Designing a nanobody against a bacterial DUF4258 domain-containing protein

Target, a bacterial DUF4258 domain-containing protein: MHLSRAAGSFLAQLERTGYNLSMVNWRRFRPADFEYDFDADKLAAHRVTFEEAVECFFSDFEVRRNKSYPDRFQLIGTTIGGRQLKIIFQLKPNQIVRIITGWPL

Starting nanobody, numbered sequentially along the chain: EVQLVESGGGLVQPGGSLTLSCAASGFTLSNYRMAWYRQAPGKKRELVAAIDLGGSPFYMDSVKGRFTISRDNAKNSVYLQMNSLRAEDTAVYYCARFGSNPGGHGSWGQGTLVTVSS

Modelled complex:
């Protein structure tokens, strides 16, 4: 299956374009849009809405790279209502954030 | 004391336009990400648009292409330009400031009513 080679090539391509994911200035990060699988709706299993996950990206958030999944990041943020959440996301080209899942802390 | 005062709501026909304003006081606007929310009768309050520190906007799909959020940090104000209004845009619109502290909640204004009716 060619998916594993494509995933490795994608990460190498990001590095070759000069986009260093470990050096992203997250305080200046500006999501252009969000993607989310509403059919799977993994956030709902943790009683988190898509809207709450989006709100976290507009808080004073913190981001950490996932050592086990190099194409994923962990965002720690706060909803407008004051809930602290961890959001698992991927950063796609053009500053699109794909939200995978999340849960309250 | 943090205060957010919305204005500019009113009655407008479908297809019409309105500009909402949010006057902020008690904090320096340029240090906070801001948003507009709305609450229609019988529905939960929902996010409409958000704007980051540098002025980059985000819009929920229901308003994308019709609404424009902006900020004027010198006037300590946030705006929502609403074009091509529809009956389903009828709601109380709230200006909101996102929280800055761990565990801190955001701040809300009192709201301004927008009614879209023929």
């Amino acid at each position: 299956m060619h998916l594993s080679r494509a995933a490795g090539s994608f990460l190498a391509q990001l590095e070759r374009t000069g986009y260093n994911l470990s050096m992203v200035n997250w305080r200046r990060f500006r999501p252009a849009d969000f993607e989310y699988d509403f059919d799977a709706d993994k956030l709902a299993a943790h009683r988190v809405t898509f809207e709450e996950a989006v709100e976290c990206f507009f808080s004073d958030f913190e981001v950490r790279r996932n050592k086990s999944y190099p194409d994923r990041f962990q965002l720690i943020g706060t909803t407008i209502g004051g809930r602290q959440l961890k959001i698992i996301f991927q950063l796609k080209p053009n500053q699109i954030v794909r939200i995978i899942t999340g849960w309250p802390l | 004391e943090v205060q957010l005062v919305e204005s500019g709501g009113g009655l407008v026909q479908p297809g019409g336009s309105l500009t909402l304003s949010c006057a902020a006081s008690g904090f320096t606007l340029s240090n906070y990400r801001m948003a507009w929310y709305r609450q229609a009768p019988g529905k939960k309050r929902e996010l409409v648009a958000a704007i980051d520190l540098g002025g980059s906007p985000f819009y929920m799909d229901s308003v994308k292409g019709r609404f424009t959020i902006s900020r004027d940090n010198a006037k300590n104000s946030v705006y929502l330009q609403m074009n091509s209004l529809r009956a389903e845009d009828t709601a109380v619109y709230y200006c909101a400031r996102f929280g800055s502290n761990p565990g801190g909640h955001g701040s809300w204004g009192q709201g301004t009513l927008v009614t879209v009716s023929s």

All structures and binding changes here are computed predictions, unconfirmed by measurement.

Problem 1. What do Asp52Thr and Gly54Glu, both in CDR2, do to the starting nanobody?

Solution. Predicted affinity rises, and this variant becomes the parent. The salt bridge to target Arg30 passes from binder Asp52 to Glu54, while Thr52 settles against target Phe58. The binder's own Phe58 also gains contact with target Asp33. The pair plausibly works by preserving the charge pairing while placing a less polar group beside the target's aromatic ring.

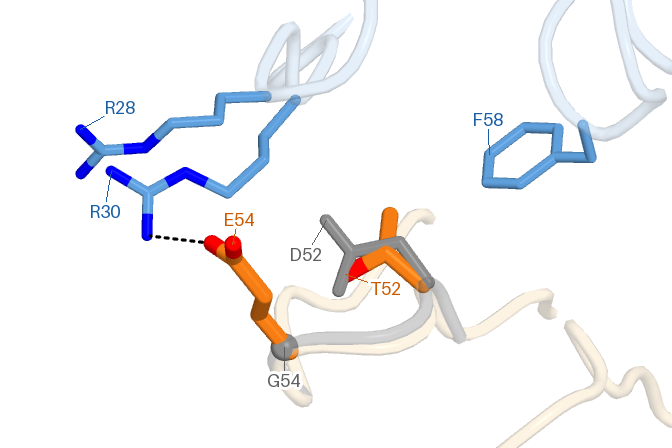
Asp52Thr and Gly54Glu near target Arg28, Arg30 and Phe58, with old side chains gray, new ones orange and target residues blue. Throughout, dashed lines are the polar contacts of just the one model drawn; the discussion ignores those that don't recur across predictions.

Problem 2. How do Arg97Ile, Phe98Leu and Gly106Met fare in CDR3?

Solution. They are strongly disfavored by the calculation, which finds no reliable binding pose. In the parent, Phe98 lies against target Glu55, Phe58 and Ile80, and Gly106 forms a backbone-to-backbone hydrogen bond with Ile80. Disturbing either could be costly, but their effects cannot be separated here.

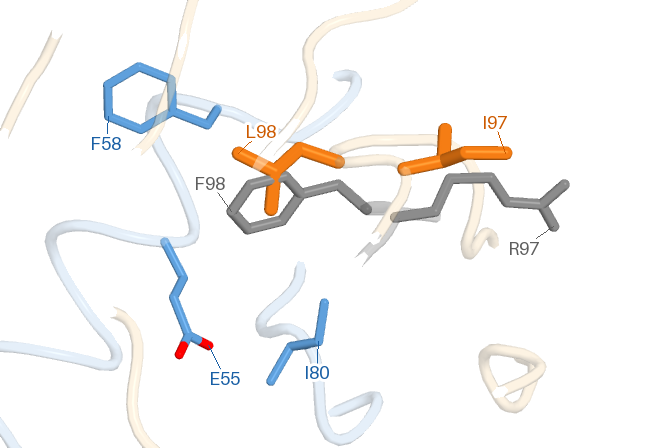
Phe98Leu and Arg97Ile with target Glu55, Phe58 and Ile80.

Problem 3. What follows from Glu54Gly, Phe58Leu and Gly106Pro?

Solution. Predicted affinity falls sharply, and the binder cannot be placed with confidence. Glycine removes the charge that paired with target Arg30, leucine replaces a ring that met target Asp33, Phe34, Val54 and Phe58, and proline constrains the backbone that bonded to target Ile80. Any of these might contribute.

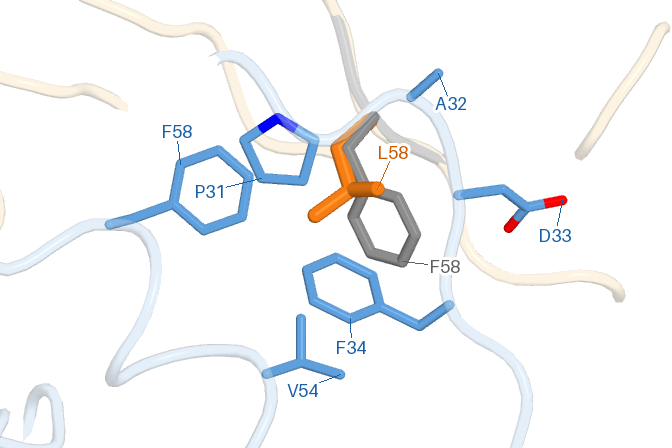
Phe58Leu laid onto the parent's pose, near target Phe34, Val54 and Phe58.

Problem 4. What does Gly106Ala do alone?

Solution. It is predicted to be harmful. Alanine touches target Ile80, but the backbone hydrogen bond to that residue disappears, as does the contact between binder Phe58 and target Asp33. Even a methyl group seems to hinder the close backbone approach that glycine allows.

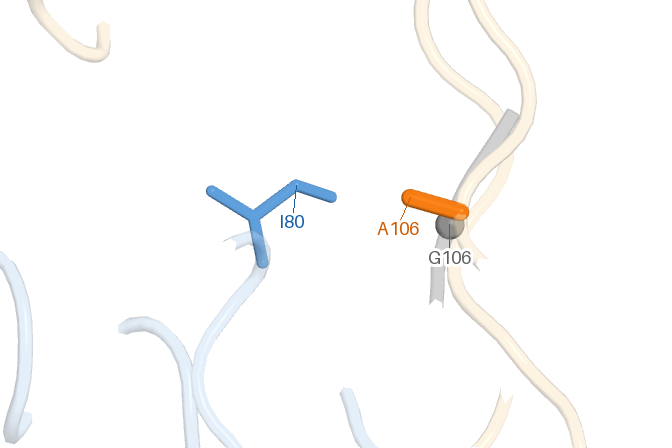
Gly106Ala beside target Ile80, with the parent laid onto the new pose.

Problem 5. What happens with Arg33Ser, Phe58Ile and Gly104Leu, one in each CDR?

Solution. The calculation heavily disfavors them and yields no trustworthy complex. The parent's Arg33 rests on target Phe58, hydrogen-bonds to the Ser59 backbone and pairs with Asp60. Serine is probably too short to substitute, though the lost ring at binder position 58 or added bulk near target Thr78 could also matter.

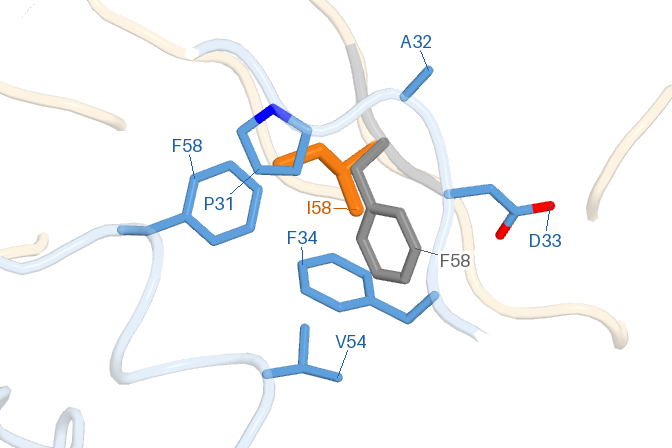
Phe58Ile superimposed on the parent's pose, near target Phe34, Val54 and Phe58.

Problem 6. How does the parent respond to Glu54Gln with Gly106Leu?

Solution. Predicted affinity falls steeply, leaving the pose uncertain. Neutral glutamine cannot keep the salt bridge to target Arg30, and leucine adds bulk beside target Ile80, where even alanine is disfavored. Either or both may be responsible.

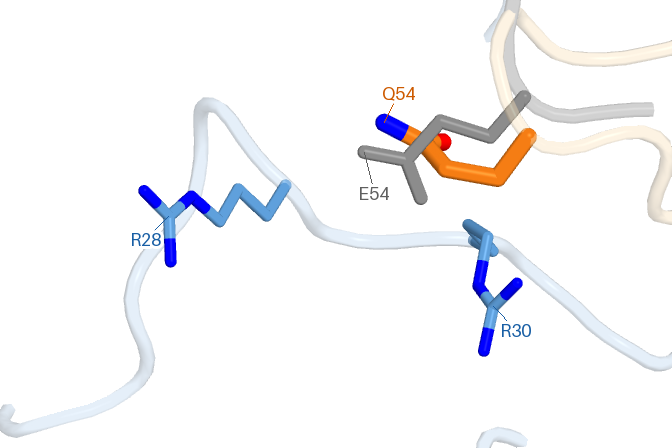
Glu54Gln with target Arg28 and Arg30.

Problem 7. What is the effect of His105Lys in CDR3?

Solution. It is favored by the calculation and joins the parent. Histidine only grazes target Ile80, Gly81 and Gly82, whereas lysine lies against Gly81. Its flexible chain may fit this target loop better than a rigid ring does.

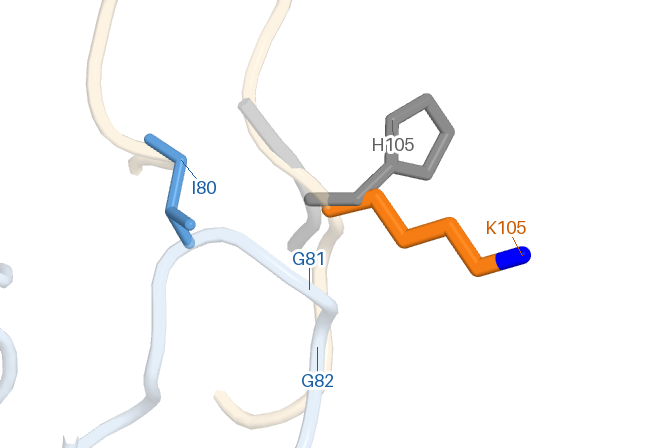
His105Lys beside target Ile80, Gly81 and Gly82.

Problem 8. What comes of Glu54Asp, Gly103His and Gly104Thr?

Solution. The step is predicted to be very harmful, and no dependable pose emerges. The parent's Gly103 backbone hydrogen-bonds to target Thr78, with Gly104 close to the same strand. Side chains here might distort CDR3, and the shorter aspartate might reach target Arg30 less easily.

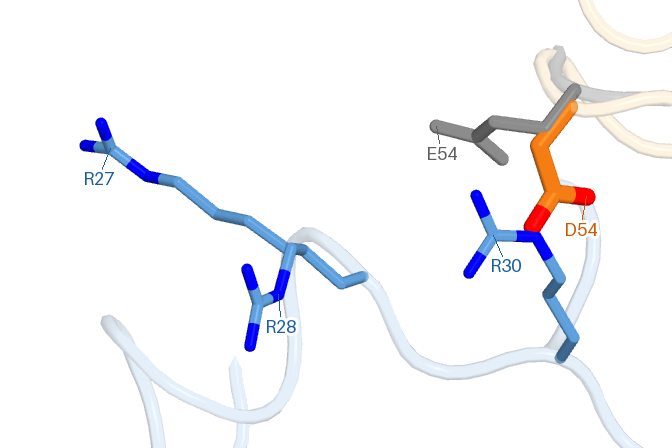
Glu54Asp placed in the parent's pose, near target Arg27, Arg28 and Arg30.

Problem 9. How do Phe58Val in CDR2 and Gly99Ala and Ser100Thr in CDR3 fare?

Solution. Together they are predicted to be helpful, and all are carried forward. Binder Val58 keeps contact with target Phe34 and Phe58 and trades Val54 for Ala32, so a ring is apparently unnecessary here. Binder positions 99 and 100 remain at the fringe, near target Asp60. The contacts do not reveal which mutation brings the gain.

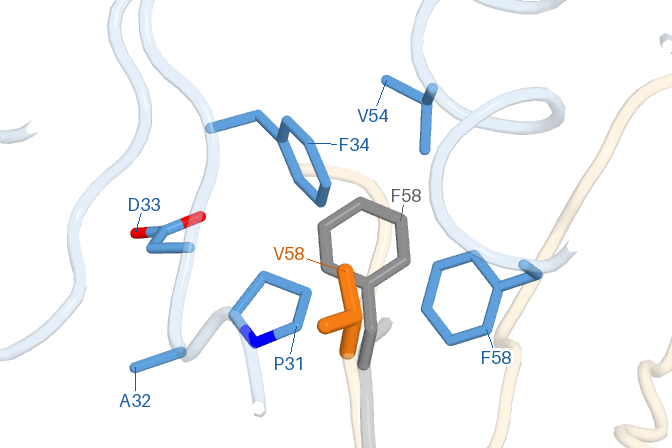
Phe58Val among target Ala32, Phe34, Val54 and Phe58.

Problem 10. What do Arg97Ile and Ala99Thr do in CDR3?

Solution. Predicted affinity falls greatly. Before and after, position 97 only skims target Ile80, and position 99 only skims target Ser59 and Asp60. Binder Glu54 even gains a salt bridge to target Arg28. The contacts do not explain the loss, which might instead involve the loop's shape.

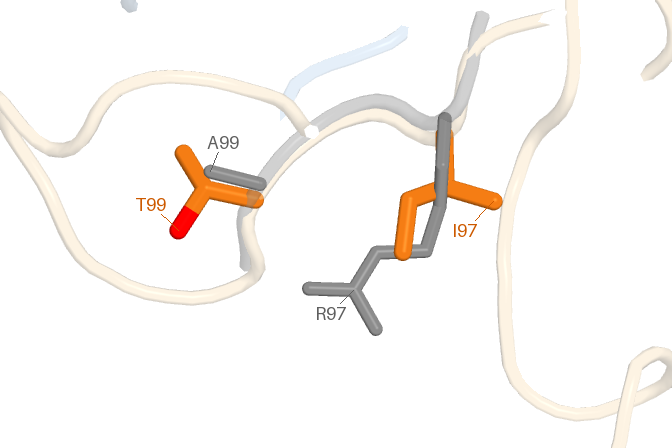
Ala99Thr and Arg97Ile, with no target residue near enough to draw.

Problem 11. What results from Ser56Glu, Ala96Met and Thr100Arg?

Solution. They are strongly disfavored by the calculation. In CDR3, Met96 gains contact with target Ile80 and Arg100 forms a salt bridge with target Asp60, while in CDR2, Glu56 largely loses serine's contact with target Arg30. The cause is unclear, but attractive new contacts evidently do not guarantee a better prediction.

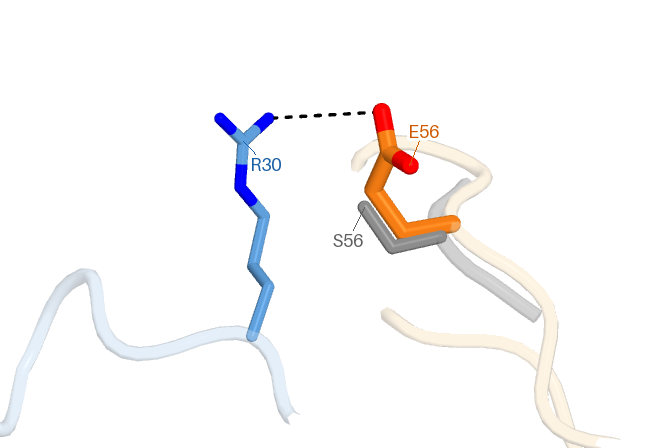
Ser56Glu beside target Arg30.

Problem 12. What does Gly106Lys do by itself?

Solution. It is predicted to be severely harmful, with no credible binding arrangement. Replacing this glycine is thus sufficient for a large loss. As with alanine, the side chain probably disrupts the backbone hydrogen bond to target Ile80.

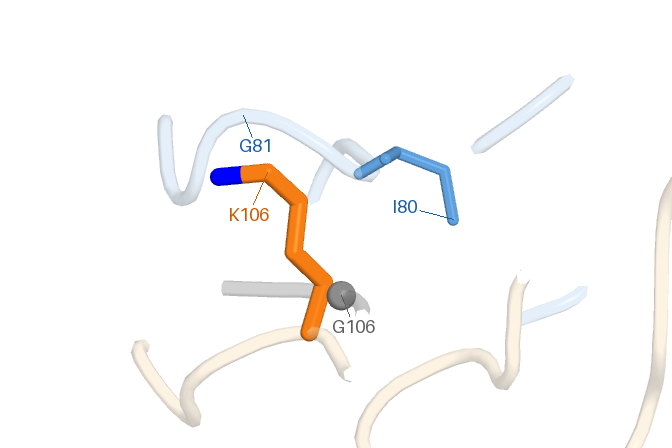
Gly106Lys near target Ile80 and Gly81.

Problem 13. What happens when Ala50Met and Thr52Tyr enlarge side chains in CDR2?

Solution. Predicted affinity is about unchanged, so the parent stays. Both positions still meet target Phe58, and Tyr52 also reaches target Arg30 and Pro31 and hydrogen-bonds to the Phe57 backbone. However, binder Arg33 loses its hydrogen bond to target Ser59, so gains and losses may cancel.

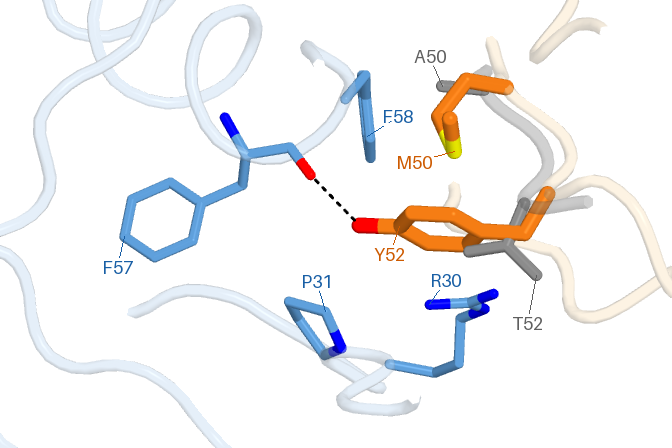
Thr52Tyr and Ala50Met with target Arg30, Pro31, Phe57 and Phe58.

Problem 14. How do Arg33Ile, Ala50Met and Gly106Leu fare together?

Solution. Predicted affinity falls a long way, and the complex cannot be modelled reliably. Isoleucine cannot supply arginine's hydrogen bond to target Ser59, and leucine replaces the glycine bonded to target Ile80. Both are likelier causes than Ala50Met, which is tolerated in the previous step.

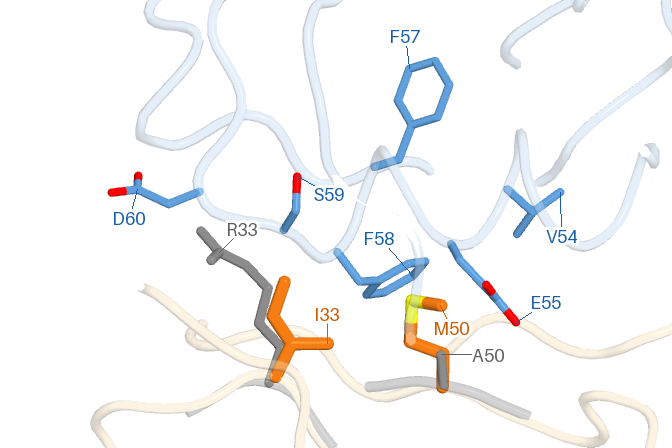
Arg33Ile and Ala50Met laid onto the parent's pose, near target Phe58, Ser59 and Asp60.

Problem 15. What follows from Ser56Pro and the reversion Thr100Ser?

Solution. The calculation disfavors the pair. Binder position 56 shifts its contact from target Arg30 to Ala32, while position 100 still hardly reaches target Asp60. Losing the Arg30 contact, as in step 11, may matter, but neither step isolates it.

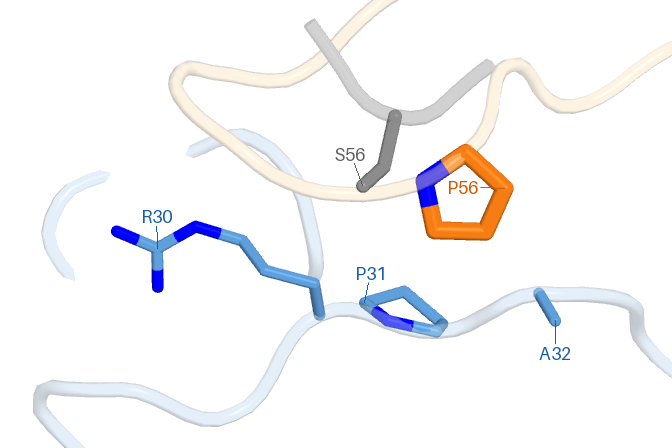
Ser56Pro near target Arg30, Pro31 and Ala32.

Problem 16. What is the effect of Tyr59Phe, Gly104Glu and Gly106Asp?

Solution. They are predicted to be highly harmful, and the pose is unresolved. The parent's Tyr59 only brushes target Asp33, whereas both glycines sit by the target's Ile80 loop. Replacing Gly106 is the leading suspect, given the single mutations there, although neighboring negative charges could also strain CDR3.

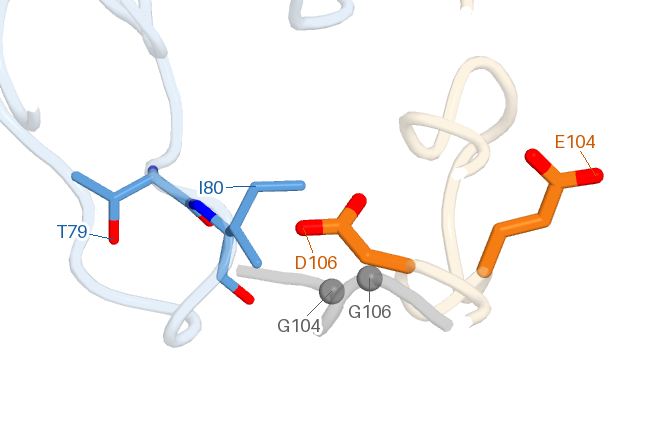
Gly106Asp and Gly104Glu beside target Thr79 and Ile80.

The best design comes from step 9 and is strongly favored over the start by the calculation, with a confidently modelled interface. It carries Asp52Thr, Gly54Glu, Phe58Val, Gly99Ala, Ser100Thr and His105Lys.

Final nanobody: EVQLVESGGGLVQPGGSLTLSCAASGFTLSNYRMAWYRQAPGKKRELVAAITLEGSPVYMDSVKGRFTISRDNAKNSVYLQMNSLRAEDTAVYYCARFATNPGGKGSWGQGTLVTVSS

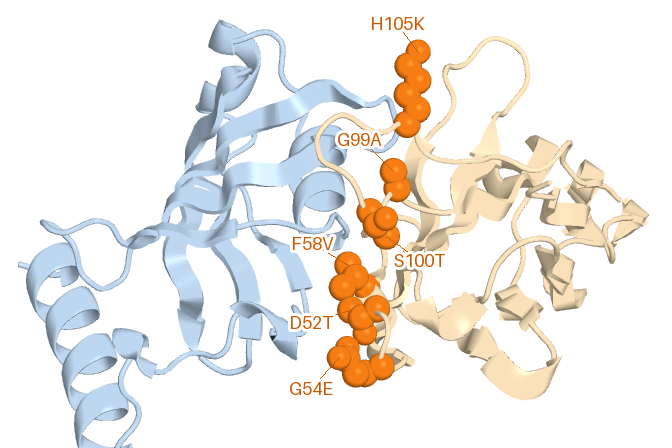
The final complex, with the target pale blue, the binder pale orange and side chains that differ from the start as orange spheres.

The predictions favor a binder that covers target Phe58 and Ile80 with nonpolar surface. Binder Arg33, Ala50, Thr52 and Val58 surround the former, aromatic Tyr37 and Trp108 meet the latter, and Phe98 spans both. Polar links accompany this packing: binder Arg33 to target Ser59, Tyr37 to Glu55, the Leu47 backbone to Glu51, and Lys64 to Asp33. The framework contacts are never varied, so their importance is inferred from the model alone.

Near target Arg30, the favored arrangement has glutamate at binder position 54 and a small serine at 56. In CDR3, it has lysine at 105 and glycines at 103 and 106, whose backbones bond to target Thr78 and Ile80. Above all, the predictions argue against a side chain at 106. Replacing binder Arg33, Ser56, Arg97, Phe98, Gly103 or Gly104 also looks risky, though that evidence comes only from combined mutations.